# Side-chain swaps in a minibinder against an Xcc1710-like protein

A phenylalanine in a proline-rich loop marked the binding site on the target, an Xcc1710-like domain-containing protein from Pseudomonadota. The 65-residue binder approached it with helix 3, while helix 1 and the N-terminal loop covered neighboring surfaces. All structures and binding effects described here were computed, not measured.

Target sequence: MRAKRRPVNVDRRTFVKIHLDTGDGRRLIRGYDPGRLRIDDLVYEHSVILMPDEVVPDWRPRHFGELDATSLAELAAGSPEIILLGTGGVLRFPPPAWLAPFMQARIGVECMDTAAACRTYNLLMSEGRRVAAGLLLADPPP

Starting binder: EPWIDLGVSDDDRFLTAFIILNKKAKSTEEFINRFRELIKKLSPEQKERALRQYLYRLAIRKELQ

Folding the sequences together gives this model.
């Protein structure tokens, strides 16, 4: 099986959101390497937001150094019970103040390296949890 | 083209338990008590990772005060 990256309408910033489907065995994150992410048959080379029902491509921060409170707030769209932040090749912690609104709303939020975020996303989804994940695929420049 | 293995490990399962524990706790005191019970079951390496996550969560909770 080979992953396909692009939908019929080919502009990454405007292409149709892709639903995660539970019916055919290809509904979860299928592959991850630094700089690339496979969900079902599509490969992404830019940061994404994964939601239970859709993929939001072109999440603005390309790496941890570009995160801000606004980009993190976008992870709460769709009312998830749990938010995962995949921070790249290693675990990184944003300023705690940026995550306090999630705790106030009783949304679980956890930071981990992106490979761990992929595995944890798949596990939580298999348990029927409503999970959003912001996945950074690149590290900050040295 | 190899990909990083996404098979779930015991470490991933403990992290998932930590996520659930953090979400369920209604107060800092409850969070601390639940964490003390979880840590009893962890290896030394798992305790170190769990402590980093624990301290970060306390810092987030402090922002709400």
């Amino acid at each position: 099986m080979r992953a396909k990256r692009r939908p019929v309408n080919v502009d990454r910033r405007t292409f149709v959101k892709i639903h995660l489907d539970t019916g055919d065995g290809r509904r979860l994150i299928r592959g991850y390497d630094p700089g690339r992410l496979r969900i079902d048959d599509l490969v992404y080379e830019h940061s994404v937001i994964l939601m239970p029902d859709e993929v939001v491509p072109d999440w603005r921060p390309r790496h941890f150094g570009e995160l801000d409170a606004t980009s993190l707030a976008e992870l709460a769209a769709g009312s998830p019970e749990i938010i995962l932040l995949g921070t790249g090749g290693v675990l990184r912690f944003p300023p705690p103040a940026w995550l306090a609104p999630f705790m106030q709303a009783r949304i679980g939020v956890e930071c981990m390296d992106t490979a761990a975020a992929c595995r944890t996303y798949n596990l939580l989804m298999s348990e029927g949890r409503r999970v959003a994940a912001g996945l950074l695929l690149a590290d900050p420049p040295p | 083209e190899p990909w990083i293995d996404l098979g779930v490990s015991d470490d991933d399962r403990f992290l998932t338990a930590f996520i659930i524990l953090n979400k369920k706790a209604k107060s800092t005191e409850e969070f601390i008590n639940r964490f003390r019970e979880l840590i009893k079951k962890l290896s030394p390496e798992q305790k170190e990772r769990a402590l980093r996550q624990y301290l970060y969560r306390l810092a987030i909770r402090k922002e709400l005060q």

Each variant was built on the working design, the best binder up to that point, and compared with it.

## 1. I4Q+N22E+Y56E

Judged against the starting binder, I4Q+N22E+Y56E conferred diminished predicted binding. Binder Tyr56 had packed against target Phe93, Pro94, Pro96 and Leu99, whereas glutamate only grazed Phe93. Binder Gln4 lost the backbone hydrogen bonds to target Tyr32 and Asp33, and Glu22 brought like charge near target Glu110. Any of these could have contributed.

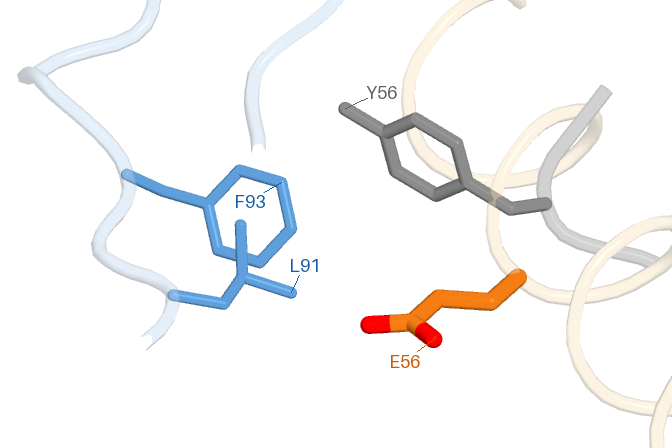
Y56E near target Leu91 and Phe93, with the old binder overlaid on the new pose; in close-ups, old side chains are gray, new ones orange and target residues blue. Dashes in these pictures mark polar contacts in a single prediction; the description keeps to bonds found in a majority of the models.

## 2. E1D+D12H+Y56M

With E1D+D12H+Y56M, predicted binding went down. Binder Asp1 preserved the salt bridge to target Arg36, but His12 lost the one to target Arg119. Binder Met56 reached only target Phe93 and Pro96 and lacked tyrosine's hydrogen bond to the Pro94 backbone.

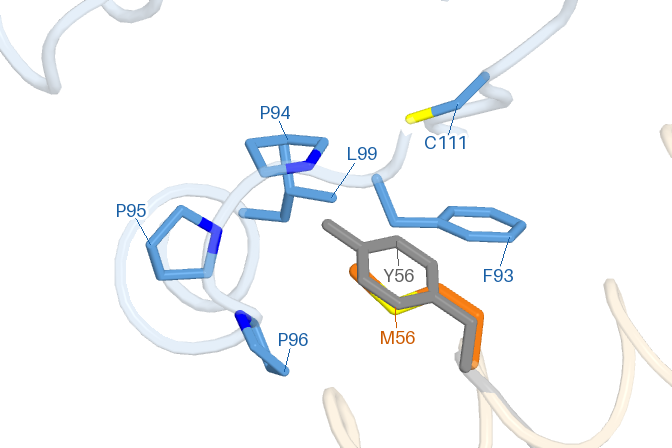
Y56M among target Phe93, Pro94, Pro96 and Leu99.

## 3. L15M+I60V+R61I

For the binder carrying L15M+I60V+R61I, modelled association was favored over the working design, and the swaps were kept. Binder Val60 retained isoleucine's contacts with target Pro96, Leu99, Ala100 and Met103, while Met15 lost steady contact with target Met112. Binder Ile61 perhaps suited nonpolar target Met103 better than arginine had, but the contacts did not explain the gain.

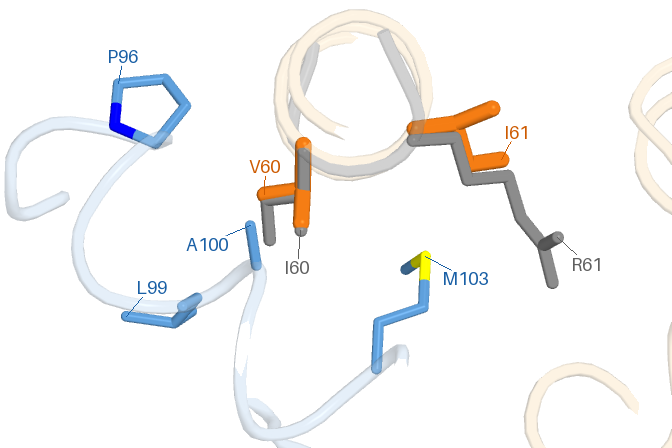
I60V and R61I beside target Pro96, Leu99, Ala100 and Met103.

## 4. I20D

The predicted effect of I20D on affinity was strongly beneficial, and it was carried forward. In helix 1, binder Ile20 had rested against target Leu124 and Arg129. Aspartate instead formed a salt bridge with Arg129, the probable source of the gain. Nearby, binder Lys23 acquired hydrogen bonds to the backbone of target Glu81 and Arg106.

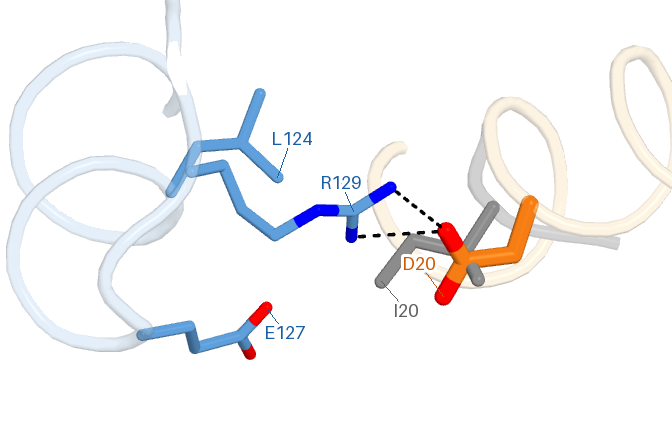
I20D near target Leu124, Glu127 and Arg129.

## 5. R52G+Y56R+A59G

Placed in the working design, R52G+Y56R+A59G shifted predicted binding very unfavorably. Binder Gly52 gave up packing on target Leu91 and Phe93, Arg56 retained only Phe93, and Gly59 scarcely reached target Pro96. Besides thinning this nonpolar contact, the glycines may have destabilized helix 3.

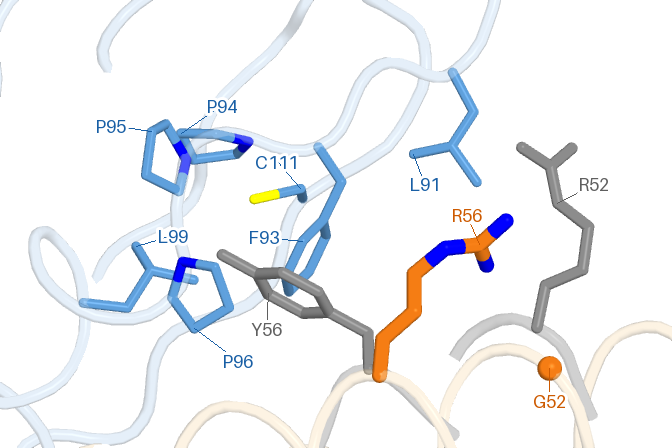
Y56R and R52G near target Leu91, Phe93, Pro94 and Pro96.

## 6. I4N+K23R+V60F

The I4N+K23R+V60F variant was expected to bind far less avidly than the working design. Binder Asn4 hydrogen-bonded to target Tyr32 and Asp33 but lost the packing and backbone pairing. Binder Arg23 formed a salt bridge with target Glu81, yet approached the like-charged Arg129. Binder Phe60 kept valine's partners, though its bulk may have loosened neighboring contacts with target Pro96 and Met103.

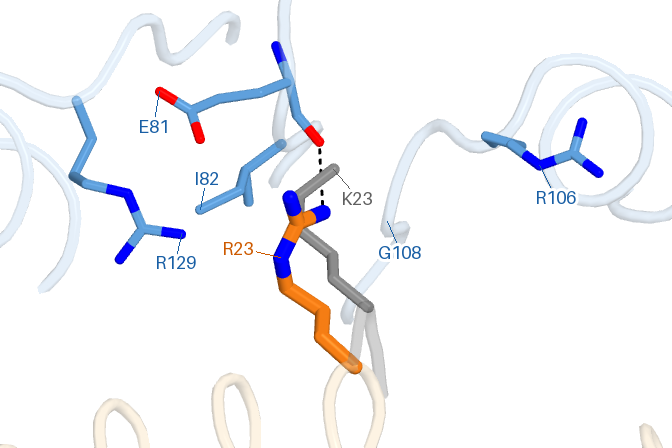
K23R near target Glu81, Arg106 and Arg129.

## 7. T16V

Judged against the working design, T16V conferred essentially no change in predicted binding and was not retained. The similarly shaped valine packed on target Leu123 and Leu124 as threonine had, suggesting that the hydroxyl mattered little.

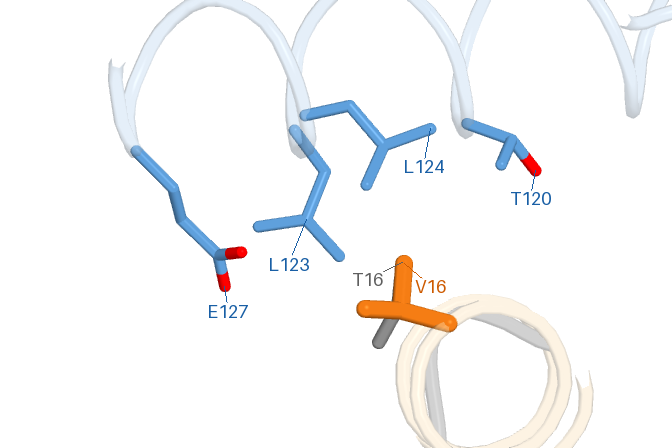
T16V beside target Leu123 and Leu124.

## 8. T16V+N22Q+K23M

With T16V+N22Q+K23M, predicted binding went up, and this became the working design. Binder Gln22 kept the hydrogen bond to target Glu110 and added one to the Val109 backbone. Binder Met23 traded lysine's hydrogen bonds for packing on target Glu81, Ile82 and Gly108, while Met15 settled against target Glu110 and Met112. Since T16V alone had been neutral, the gain probably involved one or both of the other swaps.

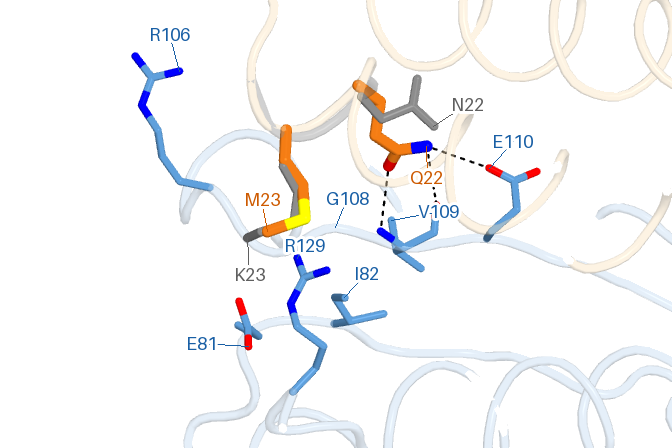
K23M and N22Q near target Glu81, Ile82, Gly108, Val109 and Glu110.

## 9. L6A+R52H+E63N

For L6A+R52H+E63N, modelled association was disfavored relative to the working design. Binder Leu6 had nestled among target Ile29, Gly31, Cys118 and Arg119, and the smaller alanine merely brushed Arg119, a plausible cause. At binder position 52, packing moved from target Leu91 to Phe93, while Asn63 stayed against target Pro96 and Ala97.

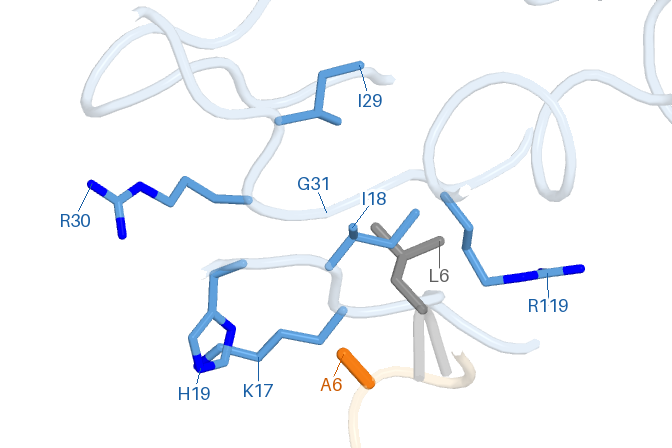
L6A near target Ile29, Gly31 and Arg119.

## 10. D5N+R13E+M15G

The predicted effect of D5N+R13E+M15G was strongly detrimental. Binder positions 5 and 13 made only glancing contact before and after. Binder Gly15 lost methionine's packing on target Glu110 and Met112. Because an earlier design had improved without steady contact there, glycine's weakening of helix 1 may have mattered more.

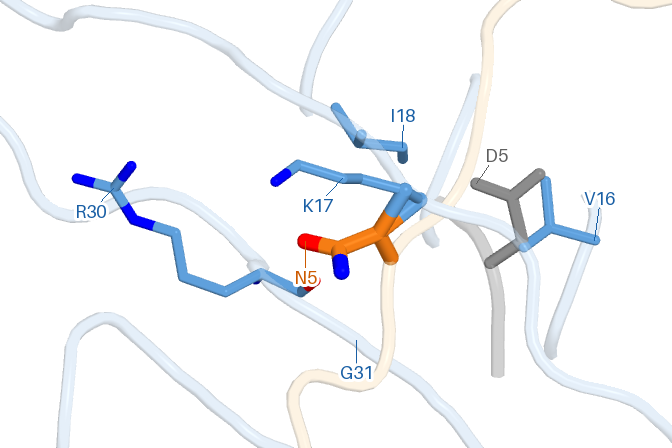
D5N near target Val16, Lys17 and Ile18, with the old binder overlaid on the new pose.

## 11. W3F+M15L+Q53H

Placed in the working design, W3F+M15L+Q53H left predicted binding about where it was and was not adopted. Binder Phe3 covered tryptophan's patch between target Gly31 and Arg38, except for Leu37, and Leu15 held Met112 but not Glu110. Binder His53 kept the hydrogen bond to the target Cys111 backbone, adding one to Glu110 and packing on Leu91. Small gains and losses may have cancelled.

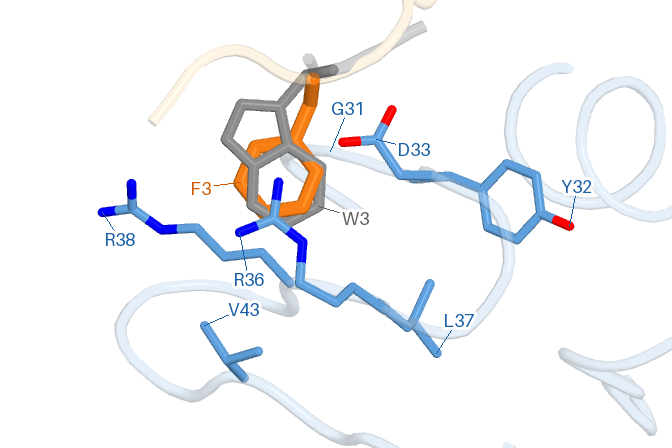
W3F against target Gly31, Tyr32, Asp33, Arg36 and Arg38.

## 12. D12L+Q22E+R52F

The D12L+Q22E+R52F variant was expected to bind much less avidly than the working design. Binder Leu12 exchanged the salt bridge to target Arg119 for broader packing, and Phe52 lay on target Phe93 instead of Leu91. Binder Glu22 lost glutamine's hydrogen bonds and faced target Glu110, a likely repulsion also seen in variant 1.

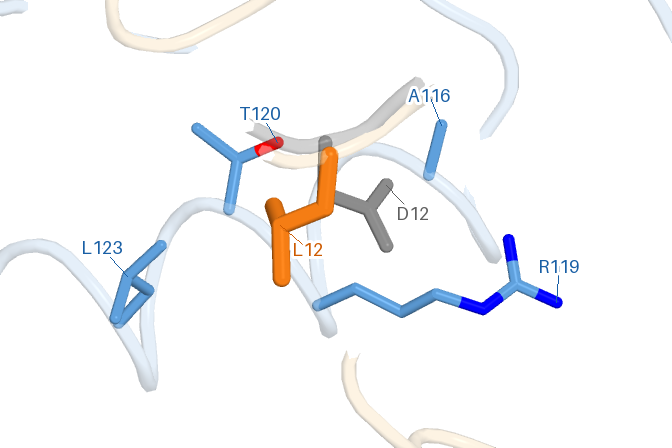
D12L beside target Arg119, Thr120 and Leu123.

## 13. D12Q+D20Q+E63Y

Judged against the working design, D12Q+D20Q+E63Y conferred diminished predicted binding. The binder's glutamines at 12 and 20 abolished the salt bridges to target Arg119 and Arg129, respectively, and Tyr63 shifted from target Pro96 toward Ala100. Given the earlier gain from Asp20, its removal was a likely contributor.

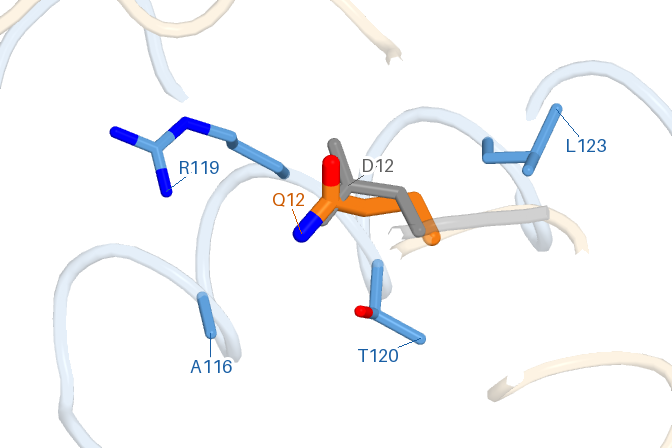
D12Q near target Ala116, Arg119, Thr120 and Leu123.

## 14. L6I+R13I+Y56F

With L6I+R13I+Y56F, predicted binding fell sharply. Binder Ile6 made no lasting target contact, suggesting that leucine's shape mattered as well as its hydrophobicity. Binder Phe56 preserved the ring's packing but lacked the hydroxyl to bond with the target Pro94 backbone. Binder position 13 lost only a faint contact with target Leu123.

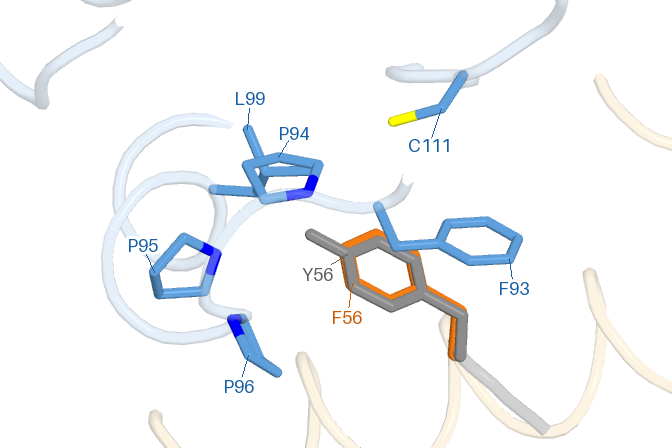
Y56F among target Phe93, Pro94, Pro96 and Leu99.

## 15. D12Q

For D12Q alone, modelled association was on par with the working design, which remained unchanged. Binder Gln12 packed on target Arg119 and Thr120 without a salt bridge, and the backbone of binder Asp5 gained a hydrogen bond to Arg119. The bridge thus appeared dispensable, pointing to the other swaps in variant 13.

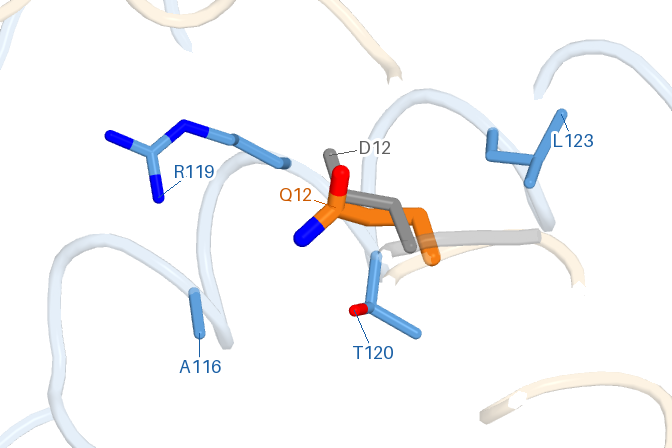
D12Q beside target Arg119 and Thr120.

## 16. L6R

The predicted effect of L6R was detrimental. Arginine abandoned leucine's niche beside target Ile29 and Cys118, and binder Ile4 lost its hydrogen bonds to target Tyr32 and Asp33. As alanine and isoleucine had also failed to fill the niche, Leu6 seemed to anchor the binder's N-terminal loop.

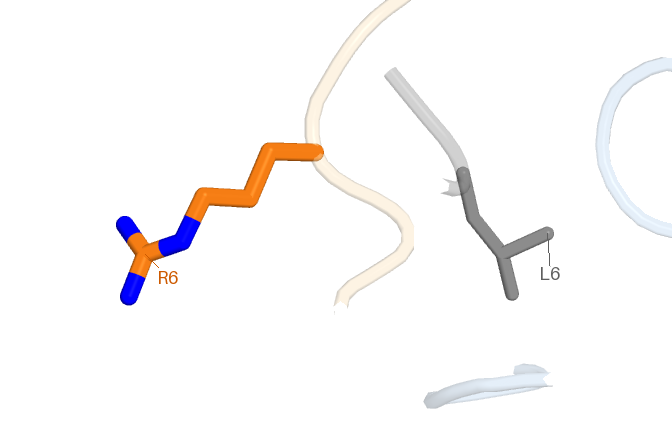
L6R with the old binder overlaid on the new pose, where no target residue is near enough to be drawn.

## The best design and the target's preferences

Variant 8 was the best overall, carrying L15M+T16V+I20D+N22Q+K23M+I60V+R61I. It was predicted to bind far better than the starting binder, with a confidently modelled interface.

Final binder: EPWIDLGVSDDDRFMVAFIDLQMKAKSTEEFINRFRELIKKLSPEQKERALRQYLYRLAVIKELQ

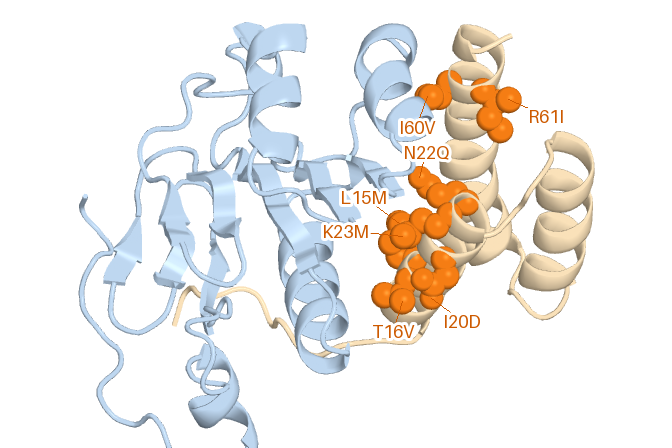
The final complex, with the target pale blue, the binder pale orange and side chains that differ from the start as orange spheres.

In the binder's N-terminal loop, the predictions favored an aromatic residue at 3, Ile4 paired with target Tyr32, and leucine at 6. In helix 1, they most clearly favored Asp20 opposite target Arg129. A neutral hydrogen-bonding Gln22 beside target Glu110 and a nonpolar Met23 against target Ile82 were favored together. In helix 3, they favored Tyr56, with its ring on target Phe93 and a hydrogen bond to Pro94, and aliphatic residues at 60 and 61 against target Met103, although these positions never changed alone. Binder position 12 tolerated glutamine, and 16 accepted threonine or valine.

The predictions argued against replacing binder Leu6 and, less directly because other swaps accompanied them, against replacing Tyr56, placing an acid at 22, adding bulk at 60 or introducing glycine into the helices.